The binder covers a surface of a WxL domain-containing protein from Actinomycetes that is rich in glycine, serine and alanine. Strands, loops and short helices present backbone groups and small side chains here, along with one tryptophan. The binder is an antibody Fv. All structures and binding outcomes described here are computed, and none has been measured.

Target: MAISVPGSAGLGSGLPGSSVSGQLGNVTATDTRALLTASWTASVISSSFTTGGATTAETVPASAVSYWSGTASATSGLGIFTPGQATAGQAQTLDSSRTAYGLAGGTGNNSATWNPTLVVAIPAGAVNGTYTGTVTHSIL

Starting Fv: VH: EVQLQQSGPELVQPGASVKISCKTSGYTFPNFNIHWVKQSHGKSLEWIGGILFKTGSASYKQSFKDKATLTVDKSSSTAYMELNSLTSEDSAVYYCATFFGDYWGQGTLVTVSA VL: DILLTQSPAILSVSPGERVSFSCRASQSIYNHLHWFQQRINGSPRLLIEYASNLASGIPSRFSGSGSGTDFTLTINSVESEDIADYYCQQIYSSLRTFGSGTKLEIK

Predicted complex (target, then binder):
């Protein structure tokens, strides 16, 4: 099993107290194990987003980072592919590990591709700067 | 299912204030944002501002900073927009919408009598 | 503020024709552009998010393309229910803006 993710994504710009969002780019889970009964779960978590010296005013906590997987743009193979969060209304914060996507009841090789959306709520006390963080996907 | 239900139409006199409600249901998103949009008759859509439910933090288009005040009541899952010092130029339909615009309220007609 | 210029103001087509709507941004907004449909007396309805992604429940005859400053909404084969105003919106900046709209009419 493998998972491929984009190297980087830009979310735009916003004022303190506002939110910004952007798509992360295609995430692809691939299962070439050729099992008679296949299942897997892709998970996602985020670091905080920081600038400068990462003081409180220079940090967007991971609890302000929300994720939704959307529905896969492409799937192959047999089984039930289930989005972690099919719609924006189901978005979850990435201060803890969340399900991004899953396969149950699979047979043989399979894959799924989705383009998740990230929303970042900028704290009202945030200072000017370019904030960066890491969103990590894994598969088991 | 997500729903945004707005308060009914308002007929008001110049100089008055009006407070429009937008009751939300079916959303589980903890960093939920509501955005407000103005549409004058026959005109395009104009963004007014947005508010984050969790913190009550609001942002506004500069032209609306002295016109509109956005608030939320988390206990009732309701967002509010208050428009002050109304003039005939404020007569419009006002919408609330989710952050991505995937759900919209039905609109609230505000008519400022001449 | 990021200006969105939509053209033309009015598109008039016959049922079954392919039609395209243009939206141009005054600066790069990458793919942070949404398309909305508004039928007479209706609320706006999201069609396309992030320039090219079909929103939930939207028929596959709708598609979006473009990035940077030039964006296109396309209806592959126009149906009578598609009579509406169409708006683009950018969300690259938290100070969001809409285009002026394009009205779709049936000949």
């Amino acid at each position: 099993m493998a998972i491929s993710v984009p190297g980087s994504a830009g979310l735009g710009s916003g004022l303190p107290g506002s939110s910004v969002s952007g798509q992360l780019g295609n995430v692809t889970a691939t299962d070439t194990r050729a099992l008679l009964t296949a299942s897997w779960t892709a998970s996602v978590i985020s670091s905080s987003f920081t600038t400068g010296g990462a003081t409180t005013a220079e940090t967007v906590p991971a609890s302000a980072v929300s994720y939704w997987s959307g529905t896969a743009s492409a799937t192959s193979g047999l089984g039930i592919f289930t989005p972690g969060q099919a719609t924006a209304g189901q978005a979850q914060t990435l201060d803890s590990s969340r399900t991004a996507y899953g396969l149950a009841g699979g047979t043989g090789n399979n894959s799924a591709t989705w383009n998740p959306t990230l929303v970042v709520a900028i704290p009202a006390g945030a200072v000017n700067g370019t904030y960066t963080g890491t969103v990590t996907h894994s598969i088991l | 299912e997500v729903q945004l239900q707005q308060s009914g139409p308002e007929l008001v006199q110049p100089g008055a204030s009006v407070k429009i409600s937008c009751k939300t249901s079916g959303y589980t998103f903890p960093n939920f944002n509501i955005h407000w949009v103005k549409q004058s008759h026959g005109k395009s859509l104009e963004w007014i501002g947005g508010i984050l439910f969790k913190t009550g933090s609001a942002s506004y288009k500069q032209s609306f900073k002295d016109k509109a005040t956005l608030t939320v009541d988390k206990s009732s899952s309701t967002a509010y927009m208050e428009l002050n010092s109304l003039t005939s130029e404020d007569s419009a339909v006002y919408y609330c919408a989710t952050f991505f615009g995937d759900y919209w309220g039905q609109g609230t007609l505000v008519t400022v009598s001449a | 503020d990021i200006l969105l210029t939509q053209s033309p103001a009015i598109l008039s087509v016959s049922p079954g024709e392919r039609v395209s709507f243009s939206c141009r941004a005054s600066q790069s907004i990458y793919n942070h552009l949404h398309w909305f449909q508004q039928r007479i007396n209706g609320s706006p309805r999201l069609l396309i998010e992030y320039a090219s992604n079909l929103a939930s429940g939207i028929p596959s005859r709708f598609s979006g393309s473009g990035s940077g400053t030039d964006f296109t909404l396309t209806i592959n084969s126009v149906e009578s229910e598609d009579i509406a105003d169409y708006y683009c919106q950018q969300i690259y900046s938290s100070l969001r803006t809409f285009g002026s709209g394009t009205k779709l009419e049936i000949k």

Numbering is sequential along each chain. Binder residues carry VH or VL, and unprefixed residues belong to the target. Each variant is made from, and compared with, the template, the best design so far.

## VL position 50

VL Tyr50Trp is a predicted improvement on the starting design. In CDR-L2, the tyrosine hydrogen-bonds to Ser21 and rests against Gly22, Gln23 and Thr117. Tryptophan gives up that bond and lies across Ser21, Gly22 and Gln23. VL Asn53 also loses its bond to Gln23, and VH Phe100 its contact with Thr117. The broader ring may compensate by covering a strand left open by glycine. This variant becomes the template.

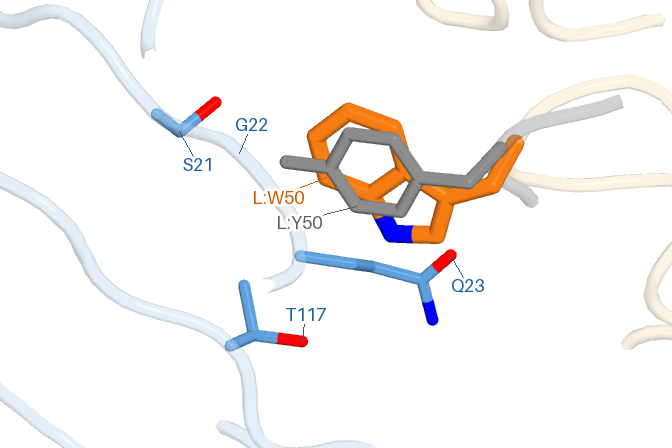
VL Tyr50Trp, with the old side chain gray, the new one orange, and target Ser21, Gly22, Gln23 and Thr117 blue. Each close-up shows one of several predicted models, with close polar atoms joined by dashes; the description keeps to bonds found in a majority of the models.

## VH positions 33, 99 and 100

With VH Asn33Lys + VH Phe99Tyr + VH Phe100Leu introduced, predicted affinity falls sharply. In the template, the asparagine bonds to Ser19, while the CDR-H3 phenylalanines together cover Ser19, Ser21, Trp68, Ala88 and Val119. The variant cannot be placed reliably on the target, so its contacts are unknown and no single edit can be blamed.

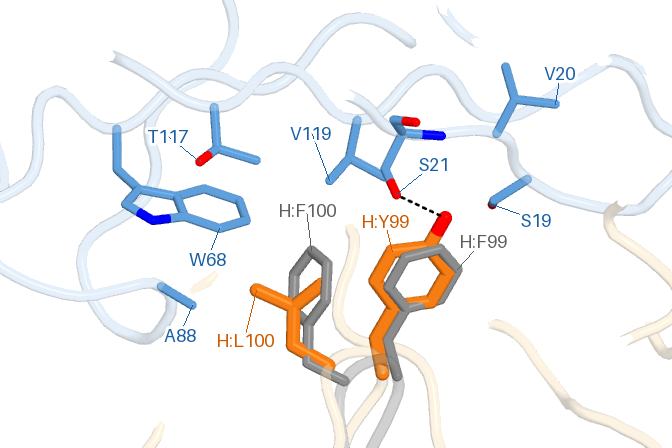
VH Phe99Tyr + VH Phe100Leu beside target Ser19, Ser21, Trp68 and Val119.

## VL position 32

Modeling suggests that VL His32Phe greatly loosens binding. The CDR-L1 histidine hydrogen-bonds to the backbone of Ser21. Phenylalanine keeps a ring but has no side-chain nitrogen to make that bond. This is a plausible cause, though the variant yields no dependable complex in which to check it.

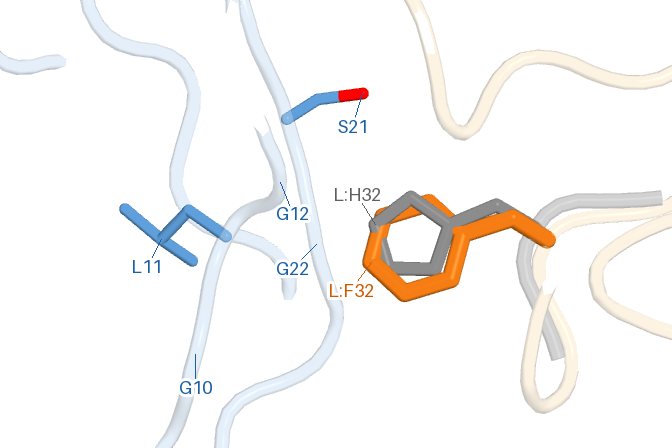
VL His32Phe beside target Leu11, Gly12, Ser21 and Gly22.

## VH position 27, VL positions 91 and 92

The computed effect of VH Tyr27Val + VL Ile91Phe + VL Tyr92Phe on binding is a reduction. Valine loses the tyrosine's contact with Gly89. In CDR-L3, VL 91 still only grazes Ser21, and VL 92 keeps its packing against Gly12 and backbone bond to Ser13. Elsewhere, VH Phe99 gains Val20, but VH Phe100 loses Ser21 and Val119. The lost packing may explain the decline.

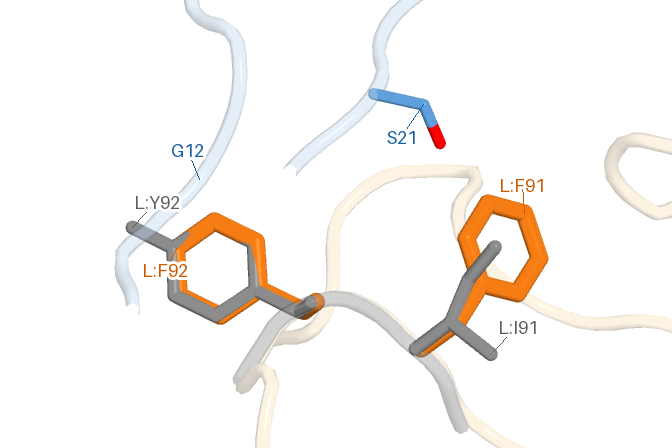
VL Ile91Phe + VL Tyr92Phe beside target Gly12 and Ser21.

## VH position 29

VH Phe29Thr is predicted to strengthen binding. The CDR-H1 phenylalanine spans Ser66, Trp68, Ala91 and Val119. Threonine instead sits against Gly89 and Ala91 and hydrogen-bonds to the backbone of both. Its neighbor VH Thr28 gains a backbone bond to Gly89, although VH Asn33 loses its bond to Ser19. A small polar residue seems to let the loop pair with the target's main chain, outweighing the lost aromatic packing. The edit is carried forward.

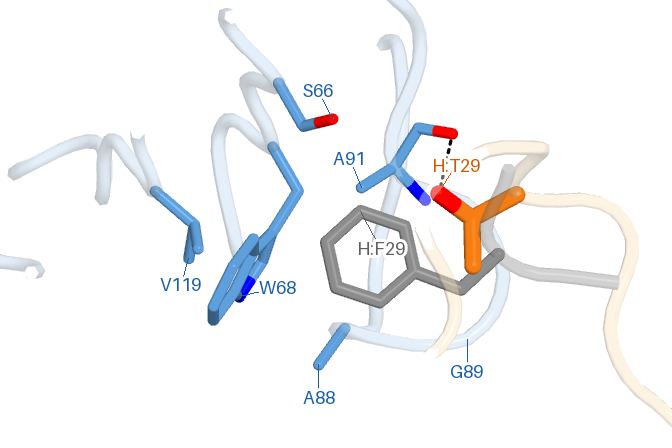
VH Phe29Thr beside target Ser66, Trp68, Gly89 and Ala91.

## Serine at VH position 100

Given VH Phe100Ser, binding is expected to be greatly diminished. Phenylalanine reaches Ser21, Trp68, Ala88, Thr117 and Val119, whereas serine scarcely meets Trp68 and Ala88. VH Asn33 regains its bond to Ser19, but VH Thr29 loses its backbone bond to Gly89. Serine is probably too short to cover this largely nonpolar patch.

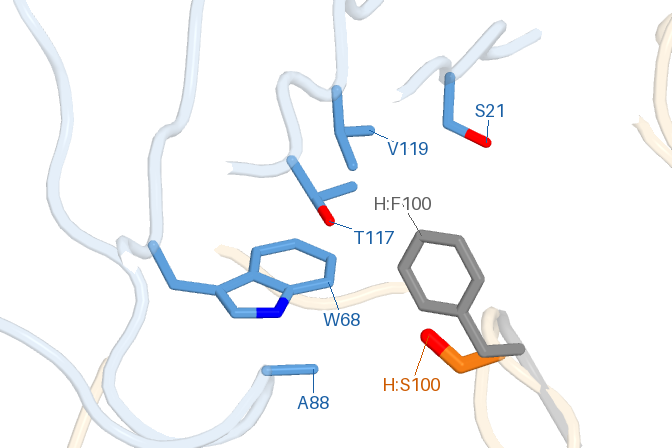
VH Phe100Ser beside target Trp68, Ala88 and Val119.

## VH positions 30 and 54, VL position 94

VH Pro30Val + VH Lys54Ser + VL Ser94Gln is a large predicted regression from the template. The proline lies against Thr93, and the lysine brushes Ser63. VL Ser94 is more closely engaged, touching Gly14 and bonding to Ser18 and the backbones of Ser13 and Leu15. Glutamine might not fit that niche, but with simultaneous edits and no trustworthy structure, the cause stays open.

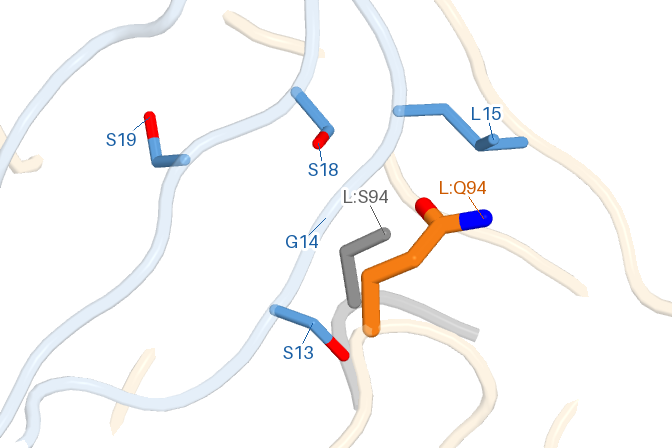
VL Ser94Gln beside target Ser13, Gly14, Leu15 and Ser18.

## VH position 52

With VH Leu52Phe introduced, modeled affinity falls. The CDR-H2 leucine hardly reaches Ala121, while phenylalanine presses against Ser18, Ser19 and Ala121. However, VH Thr29 loses its bonds to Gly89 and Ala91, and VH Ser57 its packing against Gly17. The larger ring may gain local contact by shifting the other residues out of place.

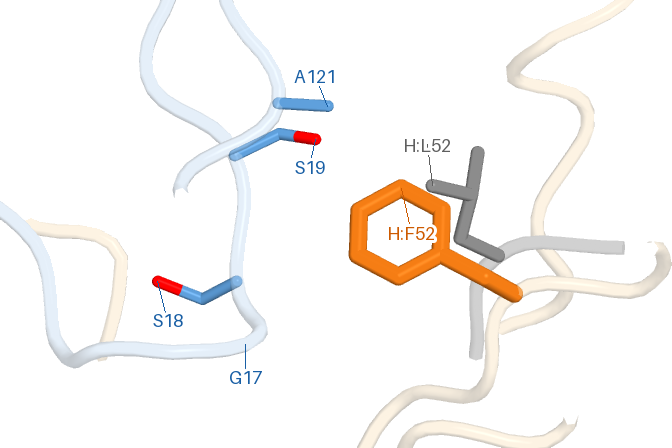
VH Leu52Phe beside target Gly17, Ser18, Ser19 and Ala121.

## Glutamine at VH position 100

The modeled complex suggests that VH Phe100Gln leaves binding about the same. Of the phenylalanine's partners, glutamine retains only Trp68. VH Ser57 trades packing against Gly17 for a bond to its backbone, VH Ser59 gains Ser18, and VH Pro30 loses Thr93. Set beside serine, this result implies that reaching Trp68 matters more than being aromatic.

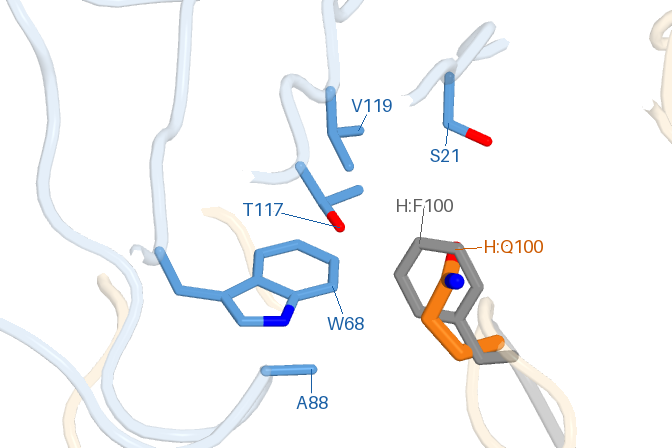
VH Phe100Gln beside target Ser21, Trp68 and Val119.

## Methionine at VH position 100

The predicted effect of VH Phe100Met on binding is an improvement. Methionine also exchanges the ring's broad contacts for Trp68 alone, so the contacts do not explain the gain. Its flexible, nonpolar thioether may suit the indole better than a rigid ring or a polar amide does. The edit joins the template.

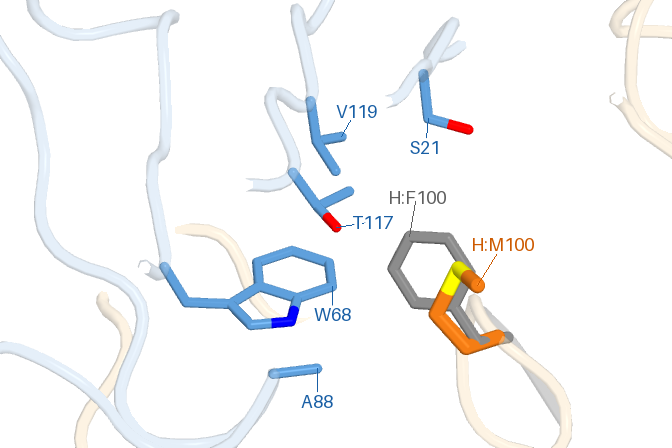
VH Phe100Met beside target Trp68, Ala88 and Val119.

## VH position 33, VL positions 53 and 93

VH Asn33Gly + VL Asn53Gln + VL Ser93Asn is computed to weaken binding greatly. Local changes are modest: VH 33 loses a faint contact with Ser19, VL 53 still bonds to Gln23, and VL 93 settles more closely against Ser13. In CDR-H1, VH Asn31 gains Ala64 and Ala121, but VH Thr28 and VH Thr29 lose their backbone pairing with Gly89, and the latter its bond to Ala91. Glycine may loosen this loop, though its effect is not isolated.

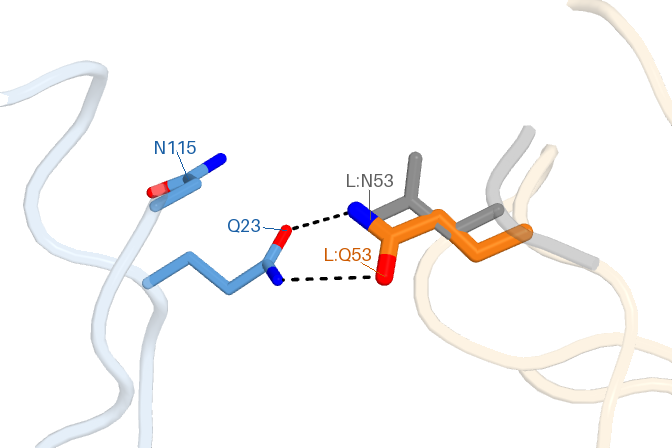
VL Asn53Gln beside target Gln23 and Asn115.

## VH positions 33, 57 and 100

Given VH Asn33Glu + VH Ser57Val + VH Met100Phe, expected binding is essentially unaltered. Glutamate turns a marginal contact with Ser19 into a hydrogen bond, valine stays against Gly17 without serine's bond, and phenylalanine recovers its broad contacts. Since methionine was favored over phenylalanine, the other edits together may be offsetting that reversal. The template is kept.

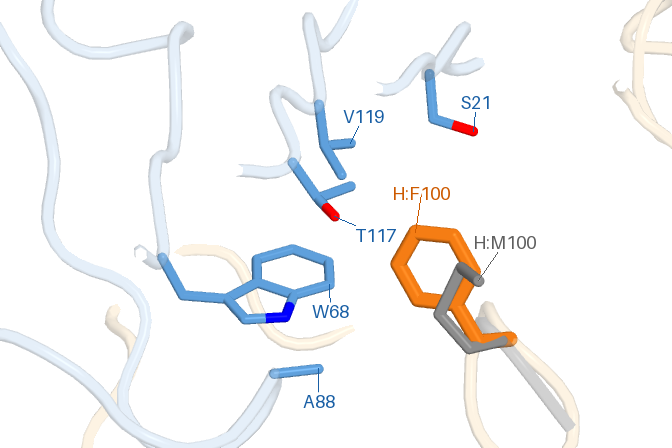
VH Met100Phe beside target Ser21, Trp68, Ala88, Thr117 and Val119.

## VL position 91

VL Ile91Val brings no clear predicted change from the template. Isoleucine only skims Ser21, and the shorter valine makes no lasting target contact. The extra carbon appears to contribute little, and the edit is not retained.

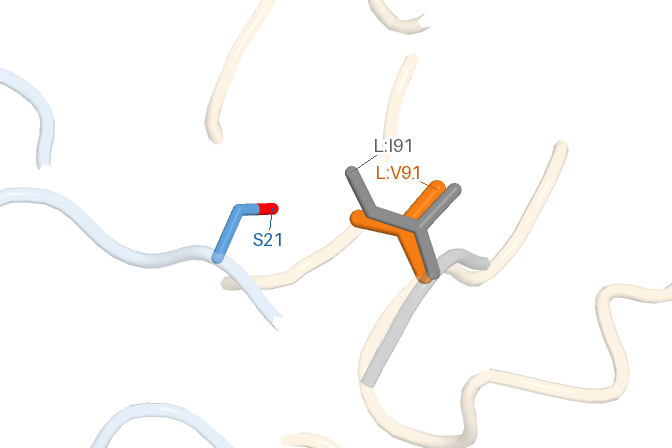
VL Ile91Val beside target Ser21.

## VH positions 33 and 57, VL position 30

With VH Asn33Glu + VH Ser57Val + VL Tyr30Gly introduced, predicted affinity rises. Glutamate again bonds to Ser19, which asparagine hardly reaches. Valine gives up serine's bond to Gly17 but lies against both Gly17 and Ala124. Neither residue at VL 30 contacts the target consistently. The VH pair may be showing its benefit now that VH Met100 is retained, although an indirect effect of the glycine is possible. All three edits are carried forward.

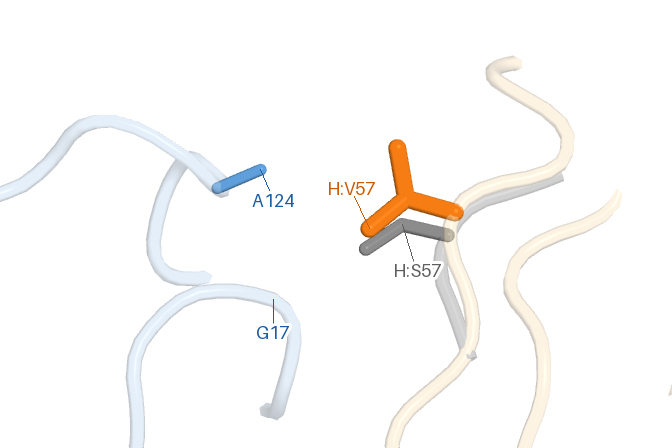
VH Ser57Val beside target Gly17 and Ala124.

## VH positions 52 and 100, VL position 93

The modeled complex suggests that VH Leu52Gly + VH Met100Glu + VL Ser93Thr loosens binding. Glycine loses a slight contact with Ala121, and threonine, like serine, only brushes Ser13. Glutamate keeps Trp68 and adds Ala88. Burying a charge against these nonpolar residues may be costly, but the other edits could also contribute.

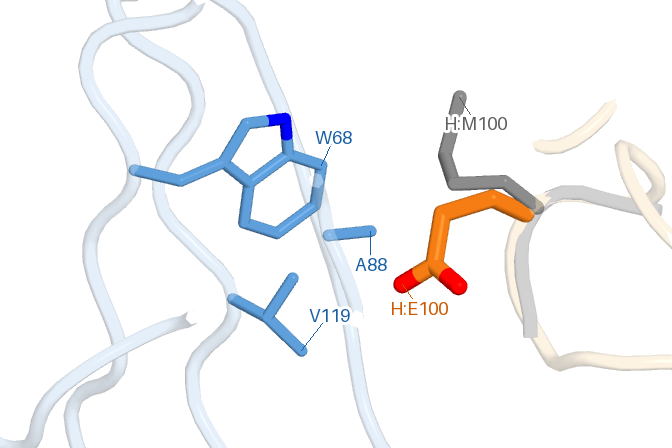
VH Met100Glu beside target Trp68, Ala88 and Val119.

## VL position 93

VL Ser93Tyr is predicted to leave binding much as it is. Tyrosine rests against Ser13, which serine only grazes, but neighboring VL Ser94 loses its contact with Gly14. The gain and loss may cancel, and the template stands.

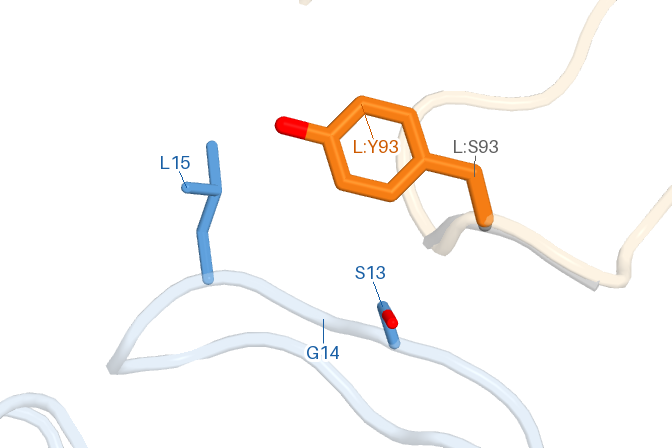
VL Ser93Tyr beside target Ser13, Gly14 and Leu15.

## What the surface favors

The best design carries VH Phe29Thr + VH Asn33Glu + VH Ser57Val + VH Phe100Met + VL Tyr30Gly + VL Tyr50Trp. Its predicted binding is far better than that of the starting Fv, and its interface is modeled with confidence.

Final Fv: VH: EVQLQQSGPELVQPGASVKISCKTSGYTTPNFEIHWVKQSHGKSLEWIGGILFKTGVASYKQSFKDKATLTVDKSSSTAYMELNSLTSEDSAVYYCATFMGDYWGQGTLVTVSA VL: DILLTQSPAILSVSPGERVSFSCRASQSIGNHLHWFQQRINGSPRLLIEWASNLASGIPSRFSGSGSGTDFTLTINSVESEDIADYYCQQIYSSLRTFGSGTKLEIK

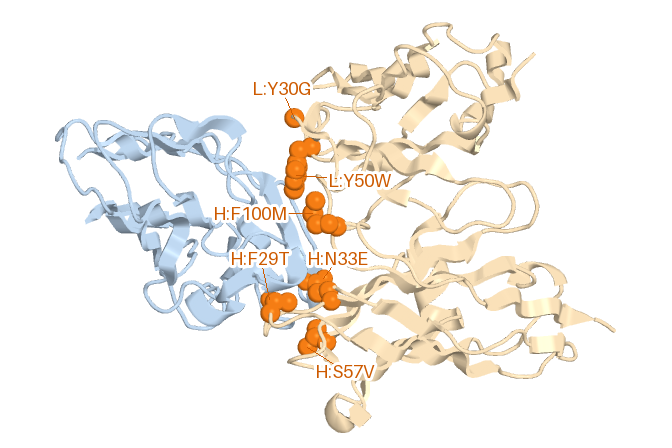
The final complex, with the target pale blue, the binder pale orange and side chains that differ from the start as orange spheres.

The predictions favor a binder that recognizes the target's backbone. VH Thr28 and a small, polar VH Thr29 pair with Gly89, VH Asn31 bonds to Ser63, VL His32 to Ser21, and VL Tyr92 and VL Ser94 to the loop around Ser13.

For packing, they favor a broad aromatic ring at VL 50 over Ser21 to Gln23, and a long, flexible, nonpolar side chain at VH 100 against Trp68, with VH Phe99 covering the adjacent strands. Glutamate at VH 33 and valine at VH 57 are favored as part of a group with glycine at VL 30.

The predictions argue against serine at VH 100 and against phenylalanine at VL 32 or VH 52. Evidence against a charge at VH 100, glycine at VH 33 or a longer residue at VL 94 is weaker, coming only from combined edits. On this surface, added contact appears to be a poor trade when it costs CDR-H1 its hydrogen bonds to the target's backbone.